# Reading a nanobody interface on a YebC/PmpR regulator

The surface this nanobody covers runs from an acidic helix, across neighbouring strands, to the loop at the end of the target chain. The target is a YebC/PmpR family DNA-binding transcriptional regulator from Streptococcus pneumoniae, or possibly one domain of it. All structures and binding changes here are computed predictions, and none has been confirmed by measurement.

Target sequence: TRPPANVRAAFGKNGGNMGASGSVSYLFDNKGVIVFGGEDADAVFEQLLEADVDVDDVEAQEGTITVYTAPTDLHKAIVALRESGIEEFQVTELEMIPQSEVELSGEALETFEKLYSVLEDDEDVQKIYTNVDGF

Starting nanobody: EVQLVESGGGLVQAGGSLRLSCAASGFNFSLSYVTWYRQAPGKEREWVAAINRYGKIDYADSVKGRFTISRDNSKNTVYLQMNSLKPEDTAVYYCNVRDRISRGPPNSYWGQGTQVTVSS

Predicted complex (target, then binder):
């Protein structure tokens, strides 16, 4: 089997700066992403709303909080989080986030893994984006 | 600096067991997609097993029922328990970490590999 048509690789010196394809760019949103240690996603969401940050979502998983913002609000969100006492961030980036994800398993996942591995070996590929769930 | 270090390989008789470890440093991989691959001389690199960021596990058909992947996020370590080993499992085993959300390029990291040799 073949990977879904909406599987994409973007590459270049700045990750996706030159790599977005018009044929599949509609499957992804550019978002600000902030990752740090924490447990209470609802409290973080409320703090960011009070700071007038355009927050799309806040997730908590295994002691880690992930914040998704409008790309123009990334810096404002970082400032607000620092003012609340968070000093160490694992991620503060603009990222291409899939609008929806597909789940692969078994043979389909094995086929996808082969493709992904080939792209990883390509020296011109610096960052790989996919809508396969769980990445 | 991100590093992945595999260990636990060695020589074992067919039917035996080994437990591979992949220890990560330089970032917290609790939300990362972690896989094991293997490569025998002259052959293509072959996917073996994966555990995604939510804990969902998948195996290649050739190892299903014999190999078990697990993750201990408190130690930034992934394991591959290999039971009922066969000579065809002989390969260098690599761990790989992938992250959709990263600190920038690259968003994929490979270890140096650990040799597993299964004698008949």
């Amino acid at each position: 089997t073949r990977p879904p048509a909406n599987v994409r690789a973007a590459f270049g010196k700045n990750g996706g700066n030159m790599g977005a394809s018009g044929s599949v760019s509609y499957l992804f949103d550019n978002k600000g992403v902030i990752v740090f240690g924490g447990e209470d996603a609802d409290a973080v969401f409320e703090q960011l709303l009070e700071a007038d940050v355009d927050v799309d979502d806040v997730e908590a998983q295994e002691g880690t909080i992930t914040v998704y913002t409008a790309p123009t609000d990334l810096h404002k969100a970082i400032v607000a989080l620092r003012e609340s006492g968070i000093e160490e961030f694992q991620v503060t980036e603009l990222e291409m986030i899939p609008q929806s994800e597909v789940e692969l398993s078994g043979e389909a996942l094995e086929t996808f893994e082969k493709l992904y591995s080939v792209l990883e070996d390509d020296e011109d590929v610096q960052k790989i984006y996919t809508n396969v769930d769980g990445f | 600096e991100v590093q992945l270090v595999e260990s636990g390989g060695g020589l074992v008789q067919a039917g035996g067991s080994l437990r591979l470890s992949c220890a990560a440093s330089g970032f917290n991989f609790s939300l990362s997609y972690v896989t094991w691959y293997r490569q025998a001389p002259g052959k293509e690199r072959e996917w073996v097993a994966a555990i995604n960021r939510y804990g969902k596990i998948d195996y290649a058909d050739s190892v299903k029922g014999r190999f078990t992947i697990s993750r201990d996020n408190s130690k930034n370590t992934v394991y591959l328990q290999m039971n009922s080993l066969k000579p065809e499992d002989t390969a260098v085993y690599y761990c790989n970490v992938r992250d959709r959300i990263s600190r920038g390029p690259p968003n994929s990291y490979w270890g140096q590999g650990t040799q597993v040799t299964v004698s008949s």

Residues are numbered sequentially along each chain, without an antibody numbering scheme. Every swap is in the binder, and each mutant is compared with the baseline, the best design so far.

## The CDR3 loop

Does I101→P + P105→L make the binder stickier? No, it is predicted to be far less sticky. In CDR3, I101 rests against target V33, Y68 and V91, and P105 against target Q126, but the mutant cannot be placed reliably. Moving a proline may reshape the loop, though neither swap is tested alone.

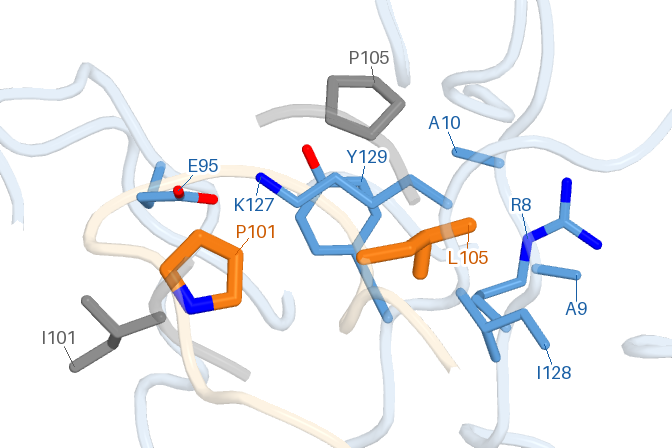
I101→P + P105→L overlaid on the baseline pose near target E95, K127 and Y129, with old side chains gray, new ones orange and target residues blue. Here and below, any dashes link polar atoms that lie close in one sampled model; the text follows the consensus of the predictions, so the two can differ.

Would P106→V be considered affinity-maturing? Yes, predicted affinity rises greatly. The CDR3 proline only grazes target Q126, whereas valine nestles against target Y116 and F135 and forms a backbone-to-backbone hydrogen bond with I128. Valine supplies an amide hydrogen that proline lacks, which may explain the gain. The pose shifts, with binder Y54 reaching target D133 and binder L31 losing its contacts. This mutant becomes the baseline.

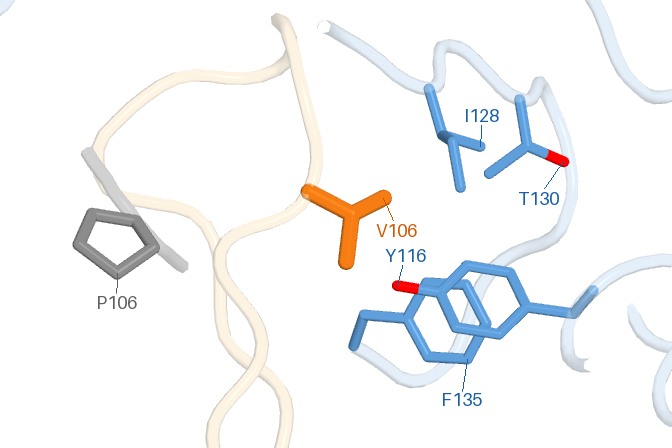
P106→V with target Y116, I128, T130 and F135, the previous binder overlaid on the mutant's pose.

## The helix face and the strands

True or false: Y33→L + D58→E strengthens binding. False; modelled binding gets weaker. In CDR1, leucine keeps Y33's contact with target F135 but loses its hydrogen bond and packing with E113. In CDR2, the longer glutamate stays beside target S105 and L109 but drops D58's bond to the G106 backbone. Either loss could matter.

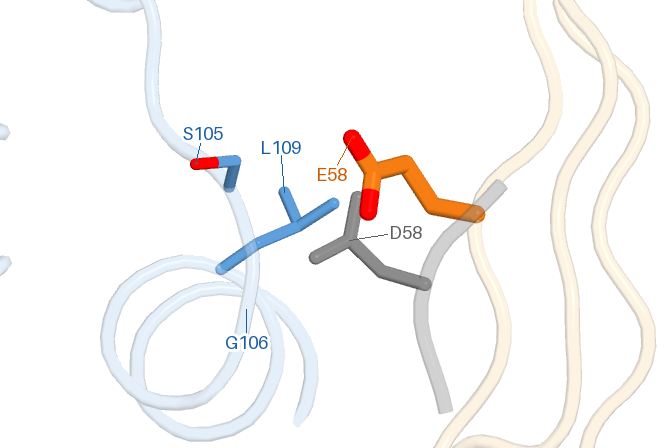
D58→E with target S105, G106 and L109.

Is the binder stickier with Y54→D + G104→L? No, it is expected to be far less sticky. In CDR2, Y54 hydrogen-bonds to target D133 and lies against G134, while aspartate finds no lasting partner and may be repelled by D133. In CDR3, leucine reaches target V33, Y68 and V91 where glycine made only glancing contact, yet the pair still loses.

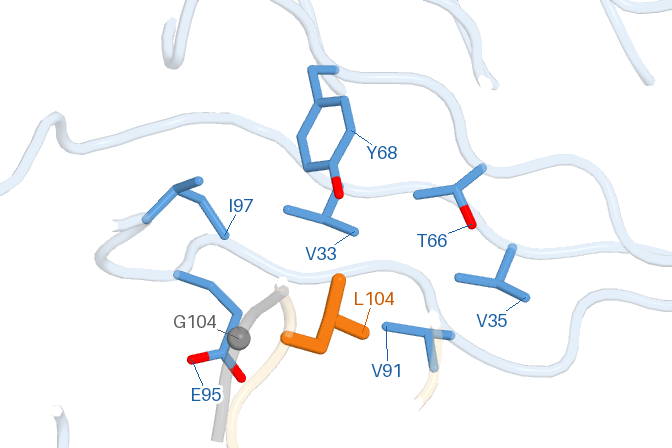
G104→L with target V33, V35, Y68 and V91.

Would R98→K + I101→L mature affinity? Yes, computed affinity improves. At the base of CDR3, lysine keeps arginine's salt bridge to target E113 and its contact with Y116, and adds F135. Position 101 moves from target V35 to V91. Both swaps preserve their chemistry and may refine the fit, but the credit cannot be divided. Both enter the baseline.

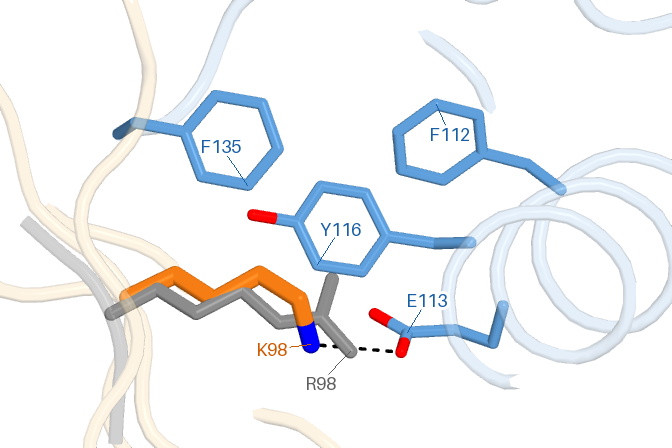
R98→K with target E113, Y116 and F135.

True or false: G104→L alone strengthens binding. False; predicted binding is essentially unchanged. Leucine gains target V33 and Y68, but binder S102 trades its hydrogen bond with target E95 for one with E59, and other contacts rearrange. The baseline keeps glycine. Although the background differs, this suggests Y54→D caused most of the earlier loss.

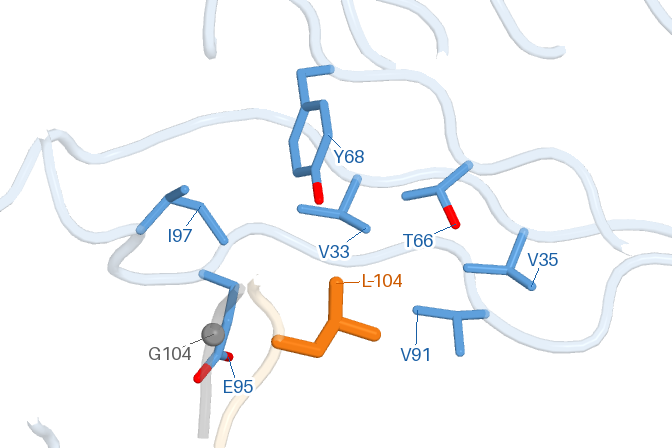
G104→L with target V33, Y68, V91 and E95.

Does R53→Y + R103→K make the binder stickier? No, the model has it less sticky. In CDR2, tyrosine still touches target G134 but loses R53's hydrogen bonds to the G134 and F135 backbone. In CDR3, lysine keeps a backbone bond to target Y68, but its salt bridge goes to E101 instead of E59, and arginine's packing against Y68 and I97 disappears. Keeping the charge may not be enough at 103, though the swap at 53 clouds this.

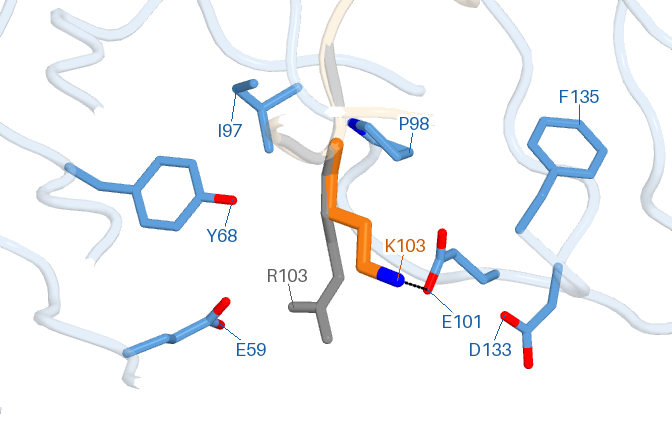
R103→K with target E59, Y68, I97, P98 and E101.

Is L101→V + R103→N an affinity-maturing change? No, it is predicted to erode affinity. The smaller valine touches target V35 instead of V91. Asparagine merely brushes the region around target I97, giving up arginine's links to E59 and Y68. Both mutants that replace R103 fare worse, hinting that its reach and flat, charged tip suit this spot, but neither isolates it.

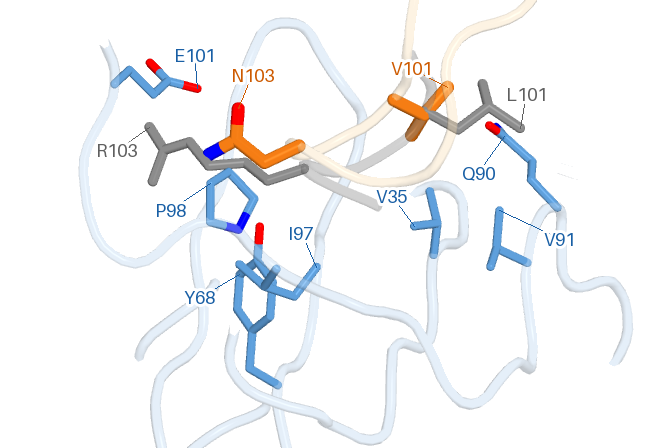
L101→V + R103→N with target V35, Y68, V91 and I97.

True or false: V106→M + S108→N strengthens binding. False; computed binding weakens. Methionine retains valine's backbone bond to target I128 and spreads from Y116 onto I128, T130 and F135. Asparagine, also in CDR3, keeps serine's bond to target E120 and adds Y116. However, framework R45 loses its salt bridge to target D121, and framework Y37 its bond to the E113 backbone. The extra bulk may unseat the binder from the helix.

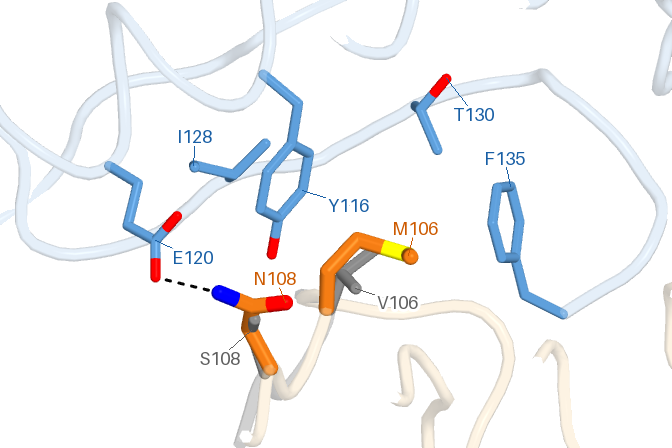
V106→M + S108→N with target Y116, E120, I128, T130 and F135.

## CDR2 and the target's terminal loop

Does N52→F make the binder stickier? No, it is modelled as about equally sticky. Phenylalanine keeps this CDR2 position against target G134 and adds L109. Meanwhile, binder R53 loses its backbone bond to G134 and binder Y54 lets go of target D133, so gains and losses may cancel. The baseline keeps asparagine.

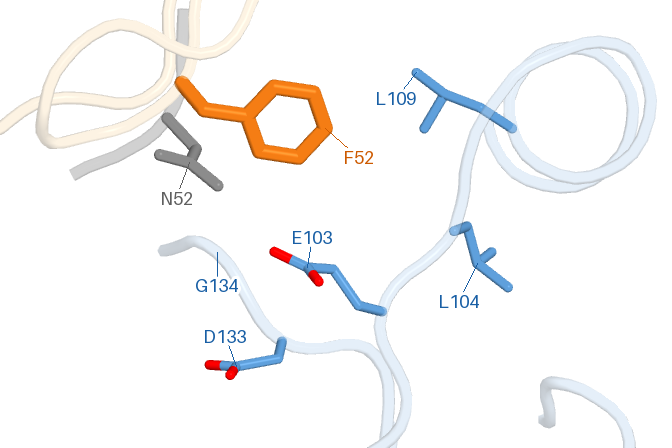
N52→F with target L109, D133 and G134.

Would K56→M + K98→N count as affinity-maturing? No, predicted affinity falls steeply. In the baseline, K56 of CDR2 hydrogen-bonds to the target L104 backbone, and K98 pairs with target E113 while touching Y116 and F135. The mutant yields no trustworthy pose. Removing positive charges opposite an acidic surface is a plausible cause, with neither swap singled out.

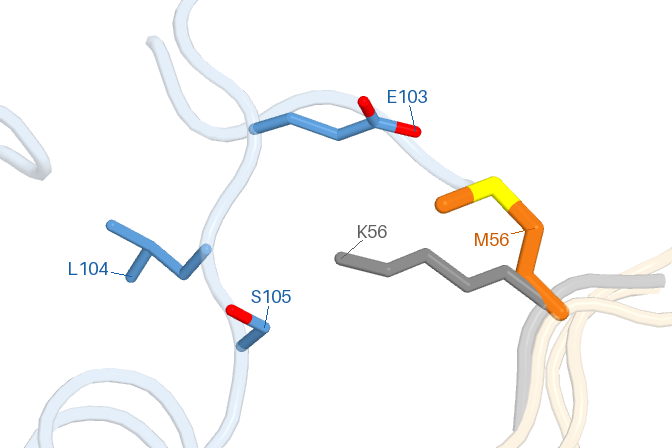
K56→M overlaid on the baseline pose near target E103, L104 and S105.

True or false: Y54→K strengthens binding. False; binding is expected to weaken. Lysine forms a salt bridge with target D133 but gives up tyrosine's hydrogen bond and its packing against D133 and G134. The broad ring seems to be worth more here than a complementary charge, perhaps because water competes for such charge pairs.

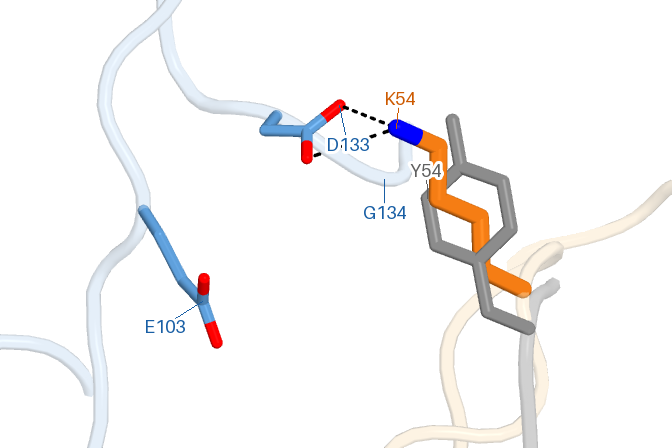
Y54→K with target E103, D133 and G134.

Does K56→N + S108→Y make the binder stickier? No, it is predicted to be much less sticky. K56 bonds to the target L104 backbone and S108 to target E120, but the mutant has no dependable pose to compare. Tyrosine might crowd the helix, or the lost charge might matter, since both mutants lacking K56 fare badly.

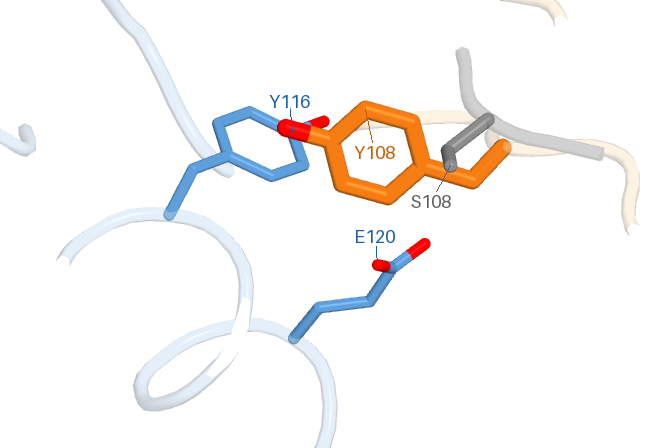
S108→Y overlaid on the baseline pose near target Y116 and E120.

Would Y54→W + P105→L mature affinity? Yes, modelled affinity rises. Tryptophan loses tyrosine's hydrogen bond but still covers target D133 and G134 and extends to E103, while binder R53 gains a salt bridge to D133. Leucine keeps proline's contacts with target K127 and Y129, and its backbone now bonds to E95. A wider ring and a freer backbone could both help, and both swaps join the baseline. P105→L is thus tolerated here, which casts suspicion on I101→P in the first mutant.

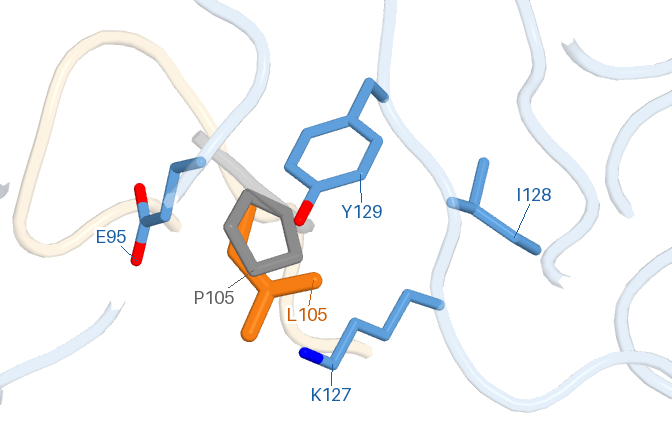
P105→L with target E95, K127, I128 and Y129.

True or false: W54→L + L105→Y strengthens binding. False; predicted binding gets much weaker. Leucine at 54 retains only target G134. Tyrosine at 105 abandons target E95, K127 and Y129 for V91. The pose shifts, and framework Y37 and R45 lose hydrogen bonds to the target helix. Too little surface at 54, too much bulk at 105, or both may be responsible.

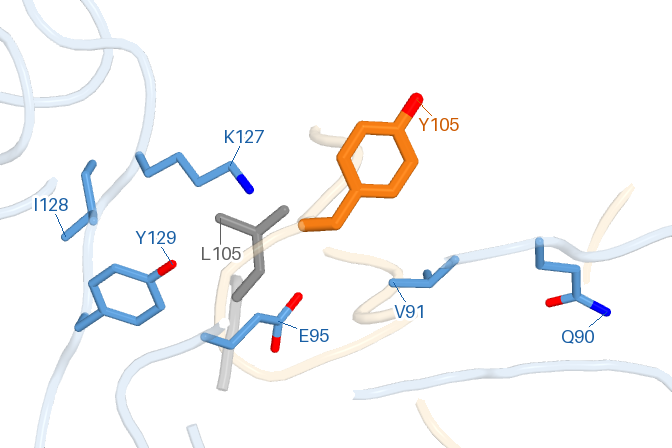
L105→Y with target V91, E95, K127 and Y129.

## The tip and flanks of CDR3

Is the binder stickier with W54→Y + L101→I? No, it is computed to be about equally sticky. Tyrosine regains its hydrogen bond to target D133 but loses E103. Isoleucine keeps target V91 but drops V35 and the backbone bond to T66. The baseline stays. Since these reversions together cost little, L105 may have supplied much of the preceding gain.

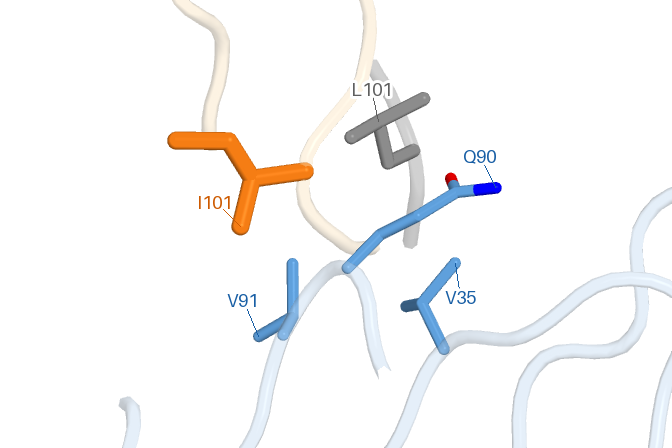
L101→I with target V35, Q90 and V91.

Would S102→T be considered affinity-maturing? No, predicted affinity drops sharply. Threonine keeps serine's hydrogen bond to target E95 but leans on V33 and E95 instead of Y68. Nearby, binder L101 loses target V35 and T66, and binder L105 loses its backbone bond to E95. One added methyl group appears to disturb a tightly fitted turn.

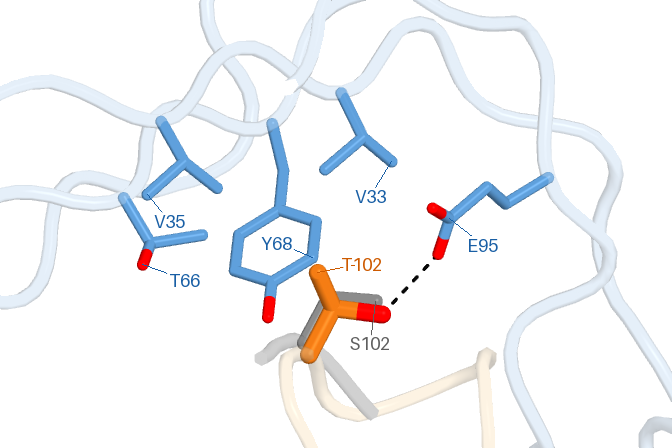
S102→T with target V33, T66, Y68 and E95.

True or false: D99→M + N107→S strengthens binding. False; modelled binding is far weaker. These CDR3 residues only skim target F135 and Y116, respectively, and their replacements make no persistent contact. Binder N52 and R53 lose links to the target's terminal loop. Direct contacts do not explain so large a drop; the original residues may support the shape of CDR3.

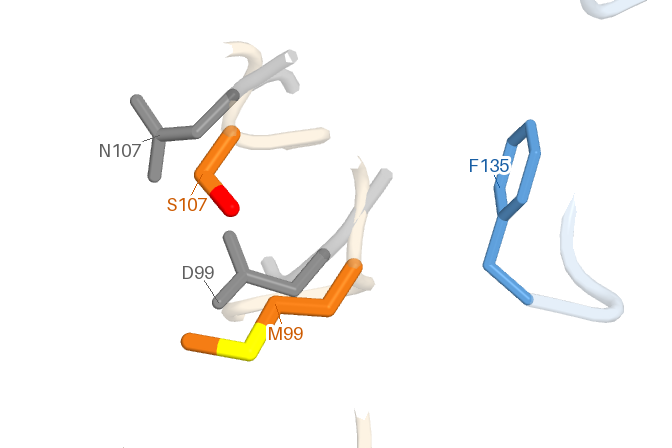
D99→M + N107→S with target F135.

## What this target wants from a binder

The best design carries Y54→W + R98→K + I101→L + P105→L + P106→V. It is predicted to bind far better than the starting nanobody, with a confidently modelled interface.

Final sequence: EVQLVESGGGLVQAGGSLRLSCAASGFNFSLSYVTWYRQAPGKEREWVAAINRWGKIDYADSVKGRFTISRDNSKNTVYLQMNSLKPEDTAVYYCNVKDRLSRGLVNSYWGQGTQVTVSS

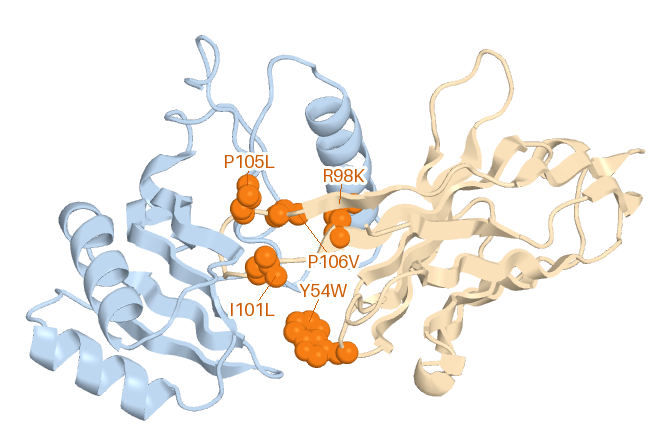
The whole final complex, with the target pale blue, the binder pale orange and side chains that differ from the start as orange spheres.

Along the helix, the predictions favor polar and positive partners for the target's acids: binder Y33, Y37 and K98 at E113, R45 at D121, and S108 and W110 at E120. Binder W47 covers target L109 and E110, with D58 nearby. The framework positions are never varied, so their roles rest on contacts alone.

In CDR3, the clearest preference is valine at 106, compact and able to pair its backbone with target I128. The predictions also favor leucine or isoleucine at 101 against target V91, a small serine at 102, arginine at 103 reaching target E59 and Y68, and leucine at 105 beside target K127 and Y129. In CDR2, they favor tryptophan or tyrosine at 54 over target D133 and G134, with R53 holding the end of the target chain.

They argue against threonine at 102 and lysine at 54. Paired swaps also counsel against aspartate or leucine at 54, proline at 101, extra bulk at 105, 106 or 108, removing the positive charges at 56 and 98, and replacing D99 and N107. Added hydrophobic contact at 52 or 104 brings no predicted gain when existing hydrogen bonds are lost alongside it.